Varying the side chains of a minibinder against a DUF3783 protein

The target is a DUF3783 domain-containing protein from Eubacteriales.

Target sequence: MERIVLYNVKHSENIIKSASNMRIKSIVLSEDMTSKTLKDVLDSAKDYKSGDDIFYNEAKAGIVIFCNVTDKHMDKLLFELRNGSSKADYKAVQTKTNSQWTITRILAQMERESMEYRRSLSAVRT

Starting binder sequence: MREIIVEIFFDKETGTYPAFIVDADEEEPEQLSGLETLEDAKSMARLAVKNLYLGEDVEPVFEVSKKTLQ

Co-folded model of the target and the binder:
């Protein structure tokens, strides 16, 4: 089953609509759900329905997690995230490894990757 | 044809290959995470490059870093 998990995505209604047009269900996380593992979220969270409240705090990083999404549909969602109004700091693919991590842990891992990448650029330029 | 640089690292703490799609016109590279093999990282990056530059004549160029992310 194709799903996307969203936490703290700016203007997330647009990406949710794009996913829905491809019959991809969306799970929109509240802040208190970030202590759950990705597996637990997928097993227990309710699918987003139009009109549900959506958490957003511009001071925090946002993420879209692609769960069993086909390559064809991934193409369209990535295009929408680049060119549409929905904005997420991070995009990840569900794997066996990260399914066992909390959403907070996944975000921290991507922040470490981003910071180490930036360090690699500075080292080359100096 | 426009070549798009994709930098792929190995993160030994997780055993995964984060990938960064570099675009001179963007402040931040597109970051892909959680890929469990180098081939998965390359395949996902080809897909991402195609979509980020839809309608353009682009080809990814992979630079696999020997540096390990910490």
């Amino acid at each position: 089953m194709e799903r996307i998990v969203l936490y703290n995505v700016k203007h997330s209604e647009n990406i949710i609509k794009s996913a829905s047009n491809m019959r991809i269900k969306s799970i929109v996380l509240s802040e208190d759900m970030t202590s759950k593992t990705l597996k637990d979220v997928l097993d227990s969270a309710k699918d987003y329905k139009s009109g549900d409240d959506i958490f957003y705090n511009e001071a925090k990083a946002g993420i879209v997690i692609f769960c069993n999404v086909t390559d064809k549909h991934m193409d369209k969602l990535l295009f929408e995230l680049r060119n549409g109004s929905s904005k997420a700091d991070y995009k990840a693919v569900q794997t066996k490894t990260n399914s066992q991590w909390t959403i907070t842990r996944i975000l921290a891992q991507m922040e470490r990757e981003s910071m180490e990448y930036r360090r690699s650029l500075s080292a080359v330029r100096t | 044809m426009r070549e798009i640089i994709v930098e792929i690292f190995f993160d030994k703490e997780t055993g995964t290959y984060p990938a960064f799609i570099v675009d001179a016109d963007e402040e931040e590279p597109e970051q892909l995470s959680g890929l469990e093999t180098l081939e998965d990282a390359k395949s996902m990056a080809r897909l991402a490059v195609k979509n980020l530059y839809l309608g353009e004549d682009v080809e990814p160029v992979f630079e696999v870093s020997k540096k390990t992310l910490q």

Every structure and binding effect described here is computed rather than measured.

The first variant changes binder phenylalanine 20 to leucine. The ring extends from the second strand to lie against target Glu113, Ser114 and Tyr117. Calculations indicate that the change disfavors complex formation, so the starting design remains the parent, the best design so far. The variant cannot be placed reliably on the target; perhaps leucine covers too little of this helical surface.

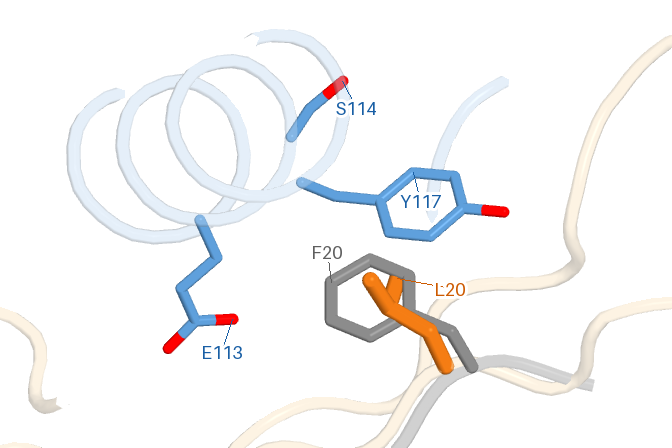
Phenylalanine 20 to leucine, with the old side chain gray, the new one orange, and target Glu113, Ser114 and Tyr117 blue. Only one of the repeated predictions is pictured each time, with dashes for its possible hydrogen bonds; some don't hold up in repeat predictions, and the text doesn't count them.

Changing asparagine 51 to tyrosine replaces a residue of the binder's helix that touches and hydrogen-bonds to target Asp75. Predicted affinity stays near that of the parent, which is retained. Tyrosine rests against Asp75 without the hydrogen bond, suggesting that this bond is replaceable.

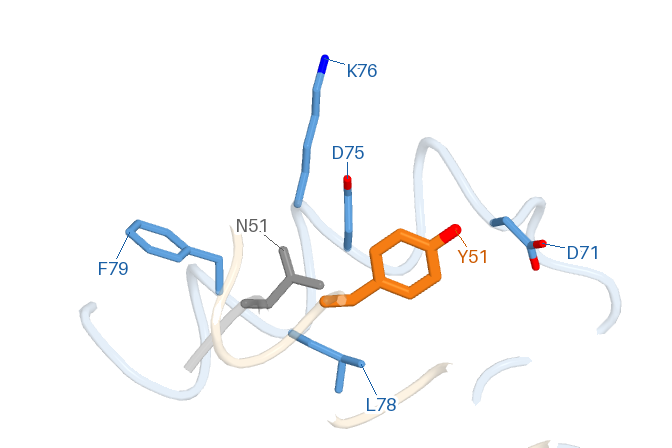
Asparagine 51 to tyrosine, with target Asp75, Leu78 and Phe79.

Binder phenylalanine 9, a loop residue touching target Tyr117 and Ser120, next becomes tyrosine. The modelled binder holds on about as tightly as the parent, and the change is set aside. The ring loses Ser120 but still meets Tyr117, which may be the more useful contact.

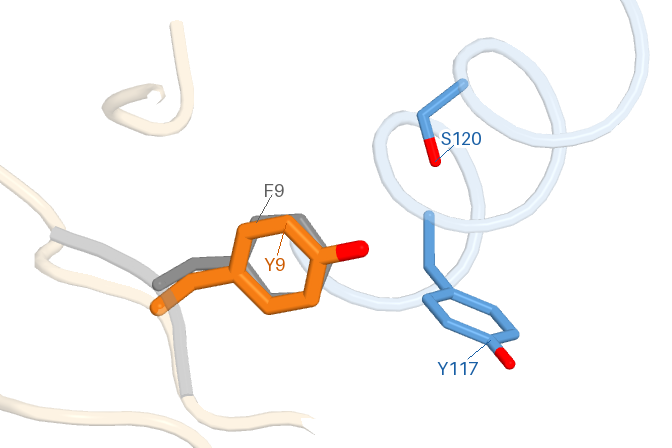
Phenylalanine 9 to tyrosine, with target Tyr117 and Ser120.

In the binder's terminal loop, lysine 67 just grazes target Ser120. Given arginine here, the binder is expected to bind much as before, so lysine stays. Arginine brushes target Ser120, Ala123 and Val124, probably too lightly to matter.

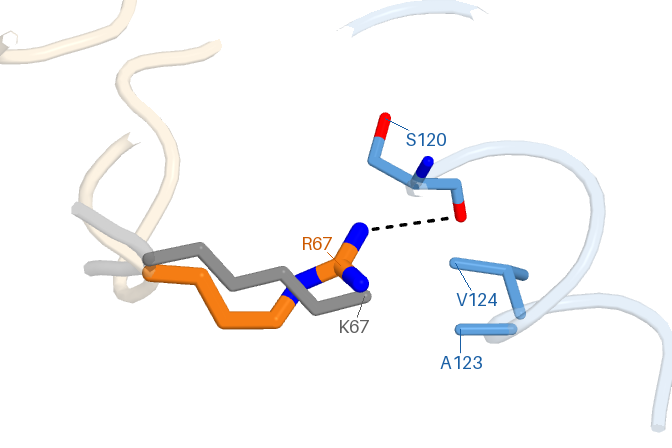
Lysine 67 to arginine, with target Ser120, Ala123 and Val124.

Changing phenylalanine 20 to tyrosine adds a hydroxyl to the binder ring that contacts target Glu113, Ser114 and Tyr117. Complex formation is calculated to be less favorable, and the parent stands. No dependable arrangement emerges, so it is only a guess that the site cannot accommodate the hydroxyl.

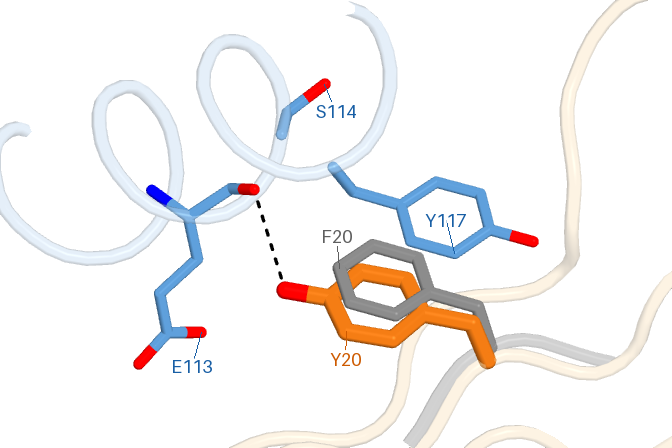
Phenylalanine 20 to tyrosine, with target Glu113, Ser114 and Tyr117.

The next variant changes leucine 69 to phenylalanine in the binder's terminal loop, where leucine lies against target Glu113 and Glu116. Predicted affinity improves, and this variant becomes the parent. Phenylalanine keeps both contacts and also reaches target Tyr117. The added contact between aromatic side chains plausibly supplies the gain.

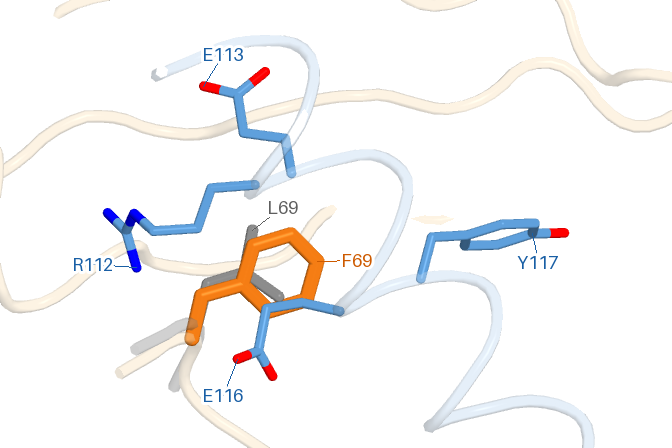
Leucine 69 to phenylalanine, with target Glu113, Glu116 and Tyr117.

Glutamine 70, at the binder's end, hydrogen-bonds through its backbone to target Arg112. With asparagine in its place, the binder is predicted to hold on about as tightly as the parent, which is kept. The bond survives, as suits one that needs no particular side chain. New contacts from binder Met44 to target Met74 and binder Leu54 to target Phe79 bring no evident benefit.

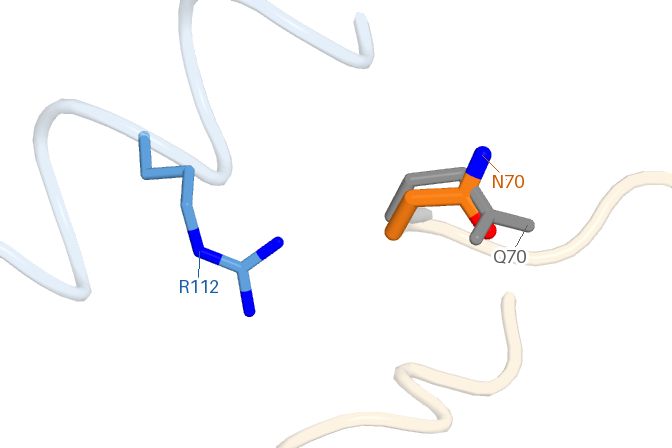
Glutamine 70 to asparagine, with target Arg112.

Binder aspartate 11 sits in a loop, hydrogen-bonding to target Gln109 and forming a salt bridge with Arg112, though close to the like charge of Glu113. Given histidine instead, the binder is expected to bind worse, so aspartate stays. Histidine touches target Gln109 and hydrogen-bonds to Glu113, but both original bonds disappear. Among other shifts, binder Gln31 loses its bond to Glu113. Pairing with Arg112 appears to be worth the nearby repulsion.

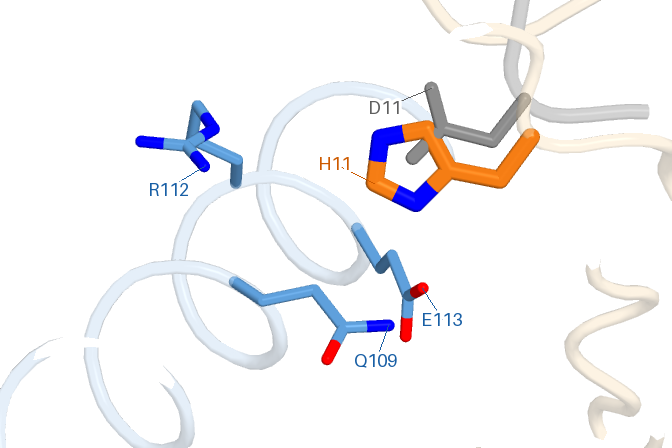
Aspartate 11 to histidine, with target Gln109, Arg112 and Glu113.

Changing glutamate 36 to histidine alters a binder loop residue that touches target Thr95 and hydrogen-bonds to the backbone and side chain of Thr97. Calculations indicate that this strongly disfavors the complex, and the change is discarded. The variant's placement is uncertain, leaving the cause open, though a short, rigid ring may fit poorly against this target loop.

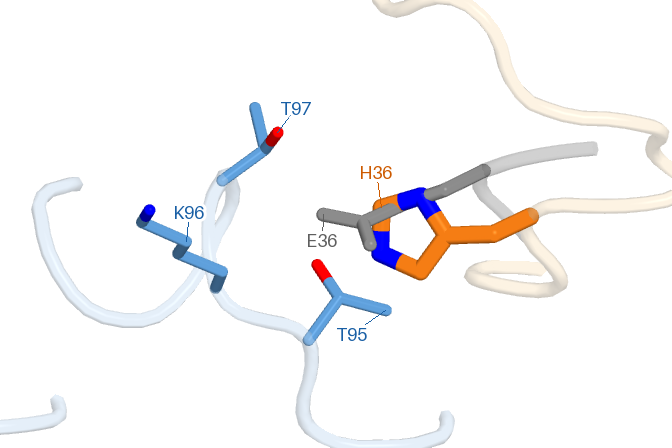
Glutamate 36 to histidine, with target Thr95, Lys96 and Thr97.

On the binder's first strand, glutamate 7, which leans on target Tyr117, becomes arginine. Computed affinity shows no real departure from the parent, so glutamate remains. Arginine keeps the contact and adds a hydrogen bond to Tyr117. Elsewhere the binder gains contacts with target Met74, Leu78 and Phe79 but loses some with Arg82, and these shifts may cancel.

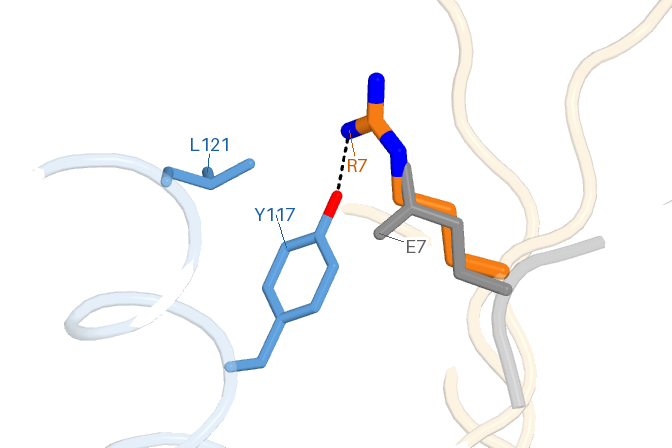
Glutamate 7 to arginine, with target Tyr117 and Leu121.

Changing asparagine 51 to aspartate turns the binder amide that hydrogen-bonds to target Asp75 into an acid. The modelled binder holds on about as firmly as before, and the parent is unchanged. Aspartate still touches Asp75, without the bond and despite their like charges. As with tyrosine, the position seems tolerant.

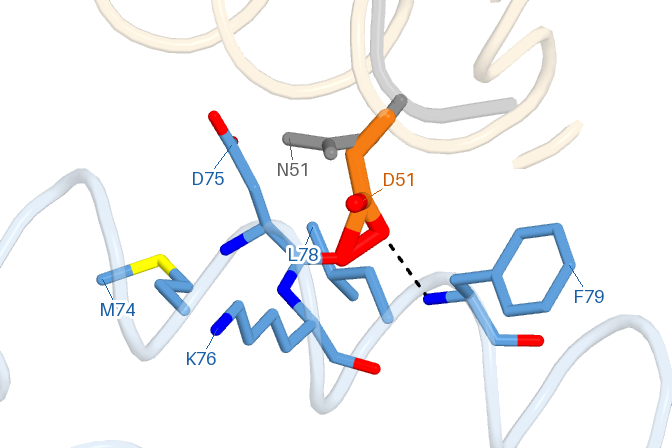
Asparagine 51 to aspartate, with target Asp75, Leu78 and Phe79.

Next along the binder's helix, leucine 52 rests against target Arg82. Given methionine here, the binder is expected to bind far better, and this variant becomes the parent. Methionine touches the same arginine, so the local contact does not explain the gain. Its flexible, unbranched chain may let the binder settle differently: binder Ser33 gains a hydrogen bond between its backbone and that of target Lys91, and binder Glu13 pairs with target Arg105. Meanwhile, binder Asp23 and Glu26 give up contacts with Arg82, and binder Glu36 loses its bond to the backbone of target Thr97.

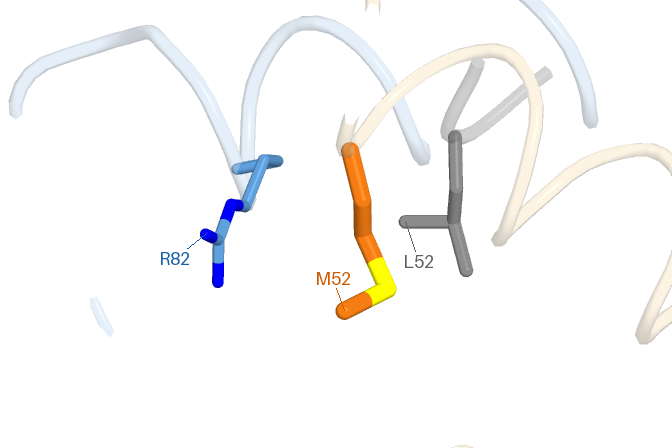
Leucine 52 to methionine, with target Arg82.

Changing phenylalanine 69 to tyrosine modifies the binder ring lying against target Glu113, Glu116 and Tyr117. The calculated complex is much less favorable, so phenylalanine stays. Tyrosine hydrogen-bonds to the backbone of Glu113 but leaves Tyr117, and a hydrogen bond from binder Glu7 to Tyr117, present in this parent, also goes. Satisfying the hydroxyl may draw the ring away from its aromatic partner.

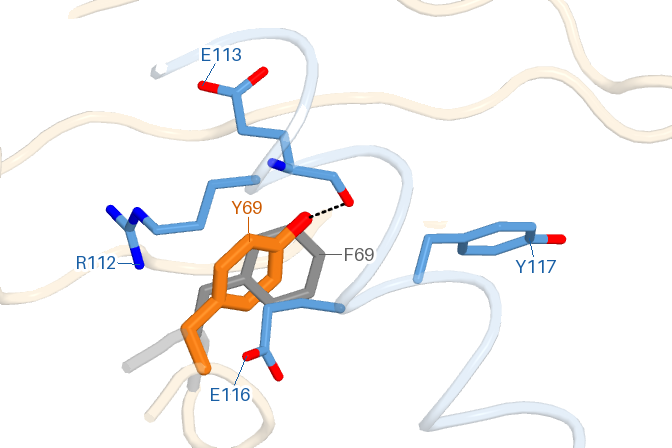
Phenylalanine 69 to tyrosine, with target Glu113, Glu116 and Tyr117.

Binder methionine 52, in contact with target Arg82, next becomes tyrosine. Predicted affinity declines steeply, and methionine is retained. The ring touches target Leu78 as well as Arg82, but binder Asn51 loses a bond to the backbone of target Asp75, binder Ser33 leaves target Ala92, and binder Glu7 loses its bond to target Tyr117. A bulky, rigid side chain here probably disturbs the wider fit.

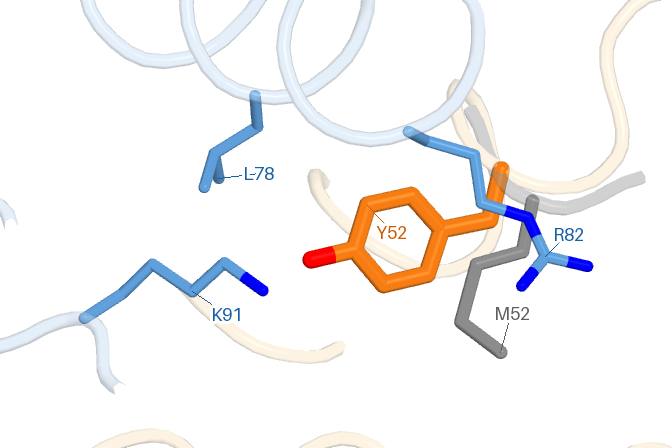
Methionine 52 to tyrosine, with target Leu78, Arg82 and Lys91.

Changing phenylalanine 69 to leucine restores the binder's original residue where the ring meets target Glu113, Glu116 and Tyr117. The binder is predicted to hold on more loosely than the parent, which is kept. Leucine touches both glutamates but misses Tyr117, while binder Glu7 loses its bond to that tyrosine and binder Glu13 its bridge to target Arg105. The comparisons at position 69 all suggest that reaching Tyr117 matters.

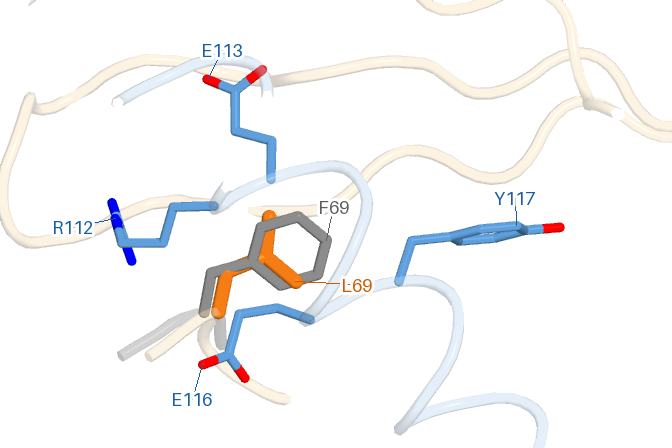
Phenylalanine 69 to leucine, with target Glu113, Glu116 and Tyr117.

Binder glutamate 36 now touches only target Thr95. If it becomes lysine, reversing the charge, the binder is expected to bind better, and this variant becomes the parent. Lysine also touches only Thr95, so the contacts offer no explanation. A long, flexible chain may suit the site better than histidine, although histidine was tried in a parent that still bonded to target Thr97.

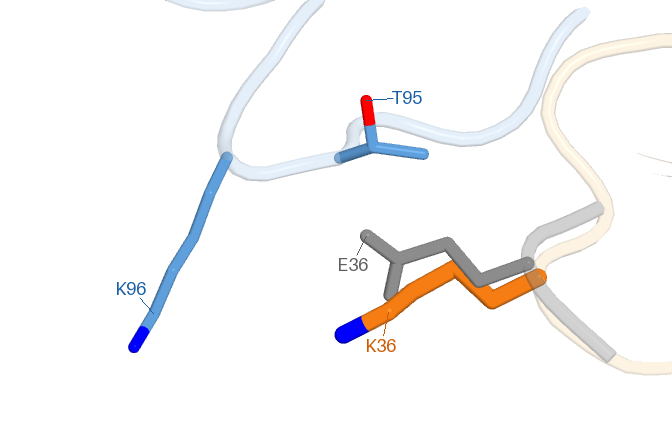
Glutamate 36 to lysine, with target Thr95 and Lys96.

Changing phenylalanine 20 to isoleucine puts a branched aliphatic group where the binder's ring now contacts target Glu113 and Tyr117. Calculations indicate that this greatly disfavors complex formation, and the parent stands. Again the binder cannot be positioned with confidence. Together with leucine and tyrosine, this suggests a preference for a flat ring with no polar tip.

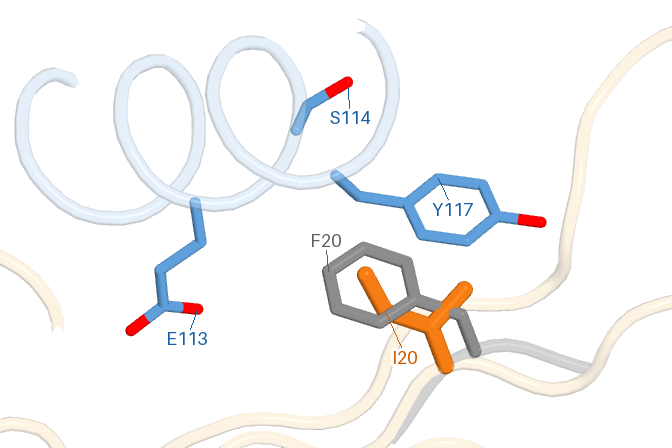
Phenylalanine 20 to isoleucine, with target Glu113, Ser114 and Tyr117.

Another variant changes glutamate 13 to leucine. This binder loop residue forms salt bridges with target Arg105 and Arg112 and lies against the latter. Computed affinity improves, and the change is carried forward. Leucine gives up both bridges but still rests on Arg112; elsewhere, binder Glu28 loses a bridge to target Arg118 and binder Glu30 its packing against target Lys91. Exposed salt bridges often contribute little, and leucine may do better by covering the hydrocarbon part of Arg112.

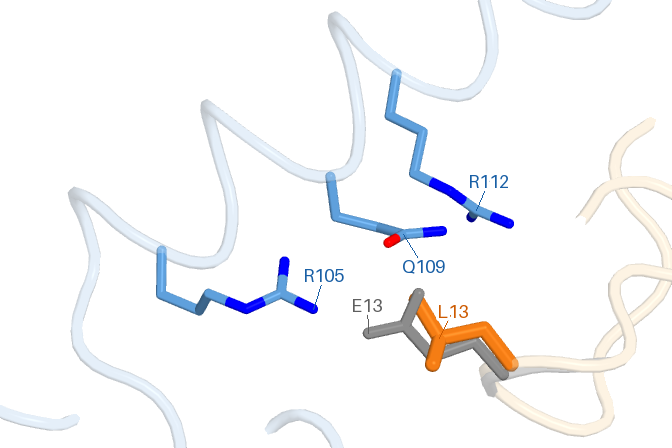
Glutamate 13 to leucine, with target Arg105, Gln109 and Arg112.

Binder lysine 67, now near the like charge of target Arg125, becomes tryptophan. The modelled binder holds on about as tightly as the parent, so lysine remains. Tryptophan lies against target Arg119, Ser120 and Ala123, but as with arginine, added contact here seems to count for little.

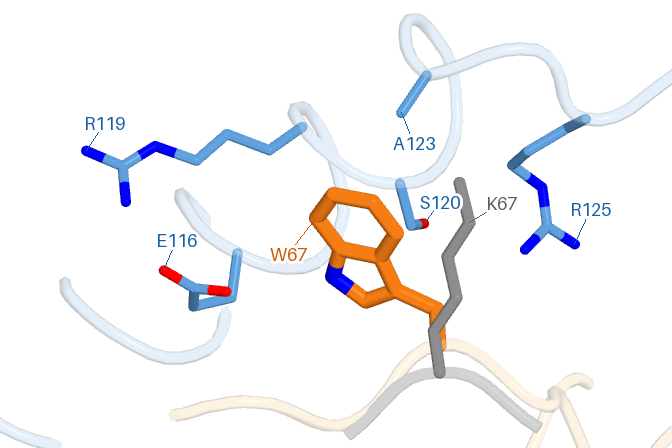
Lysine 67 to tryptophan, with target Arg119, Ser120, Ala123 and Arg125.

The best design combines leucine 69 to phenylalanine, leucine 52 to methionine, glutamate 36 to lysine and glutamate 13 to leucine. It is predicted to bind far better than the starting design, and its interface is modelled with confidence.

Final binder sequence: MREIIVEIFFDKLTGTYPAFIVDADEEEPEQLSGLKTLEDAKSMARLAVKNMYLGEDVEPVFEVSKKTFQ

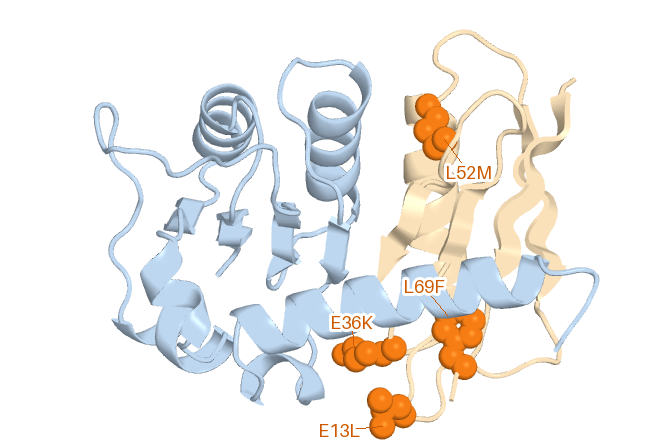
The whole final complex, with the target pale blue, the binder pale orange and the side chains that differ from the start as orange spheres.

The predictions favor a binder that sets Phe20 and Phe69 against the target helix bearing Glu113 and Tyr117. Beside target Arg112, they favor aspartate at binder position 11 and nonpolar leucine at 13. They also prefer long, flexible side chains at two binder sites, Met52 against target Arg82 and Lys36 against target Thr95. In the final model, binder Ser33 pairs its backbone with target Lys91 and Val93, and binder Met44 covers target Phe66, Met74, Leu78 and Val93, although neither position was varied.

Binder positions 7, 9, 51, 67 and 70 tolerate the changes tried without predicted gain. The predictions argue against tyrosine at 20, 52 or 69, aliphatic replacements for the rings at 20 and 69, and histidine at 11 or 36. An extra hydrogen bond or contact appears to be a poor trade when it disturbs the packing around it.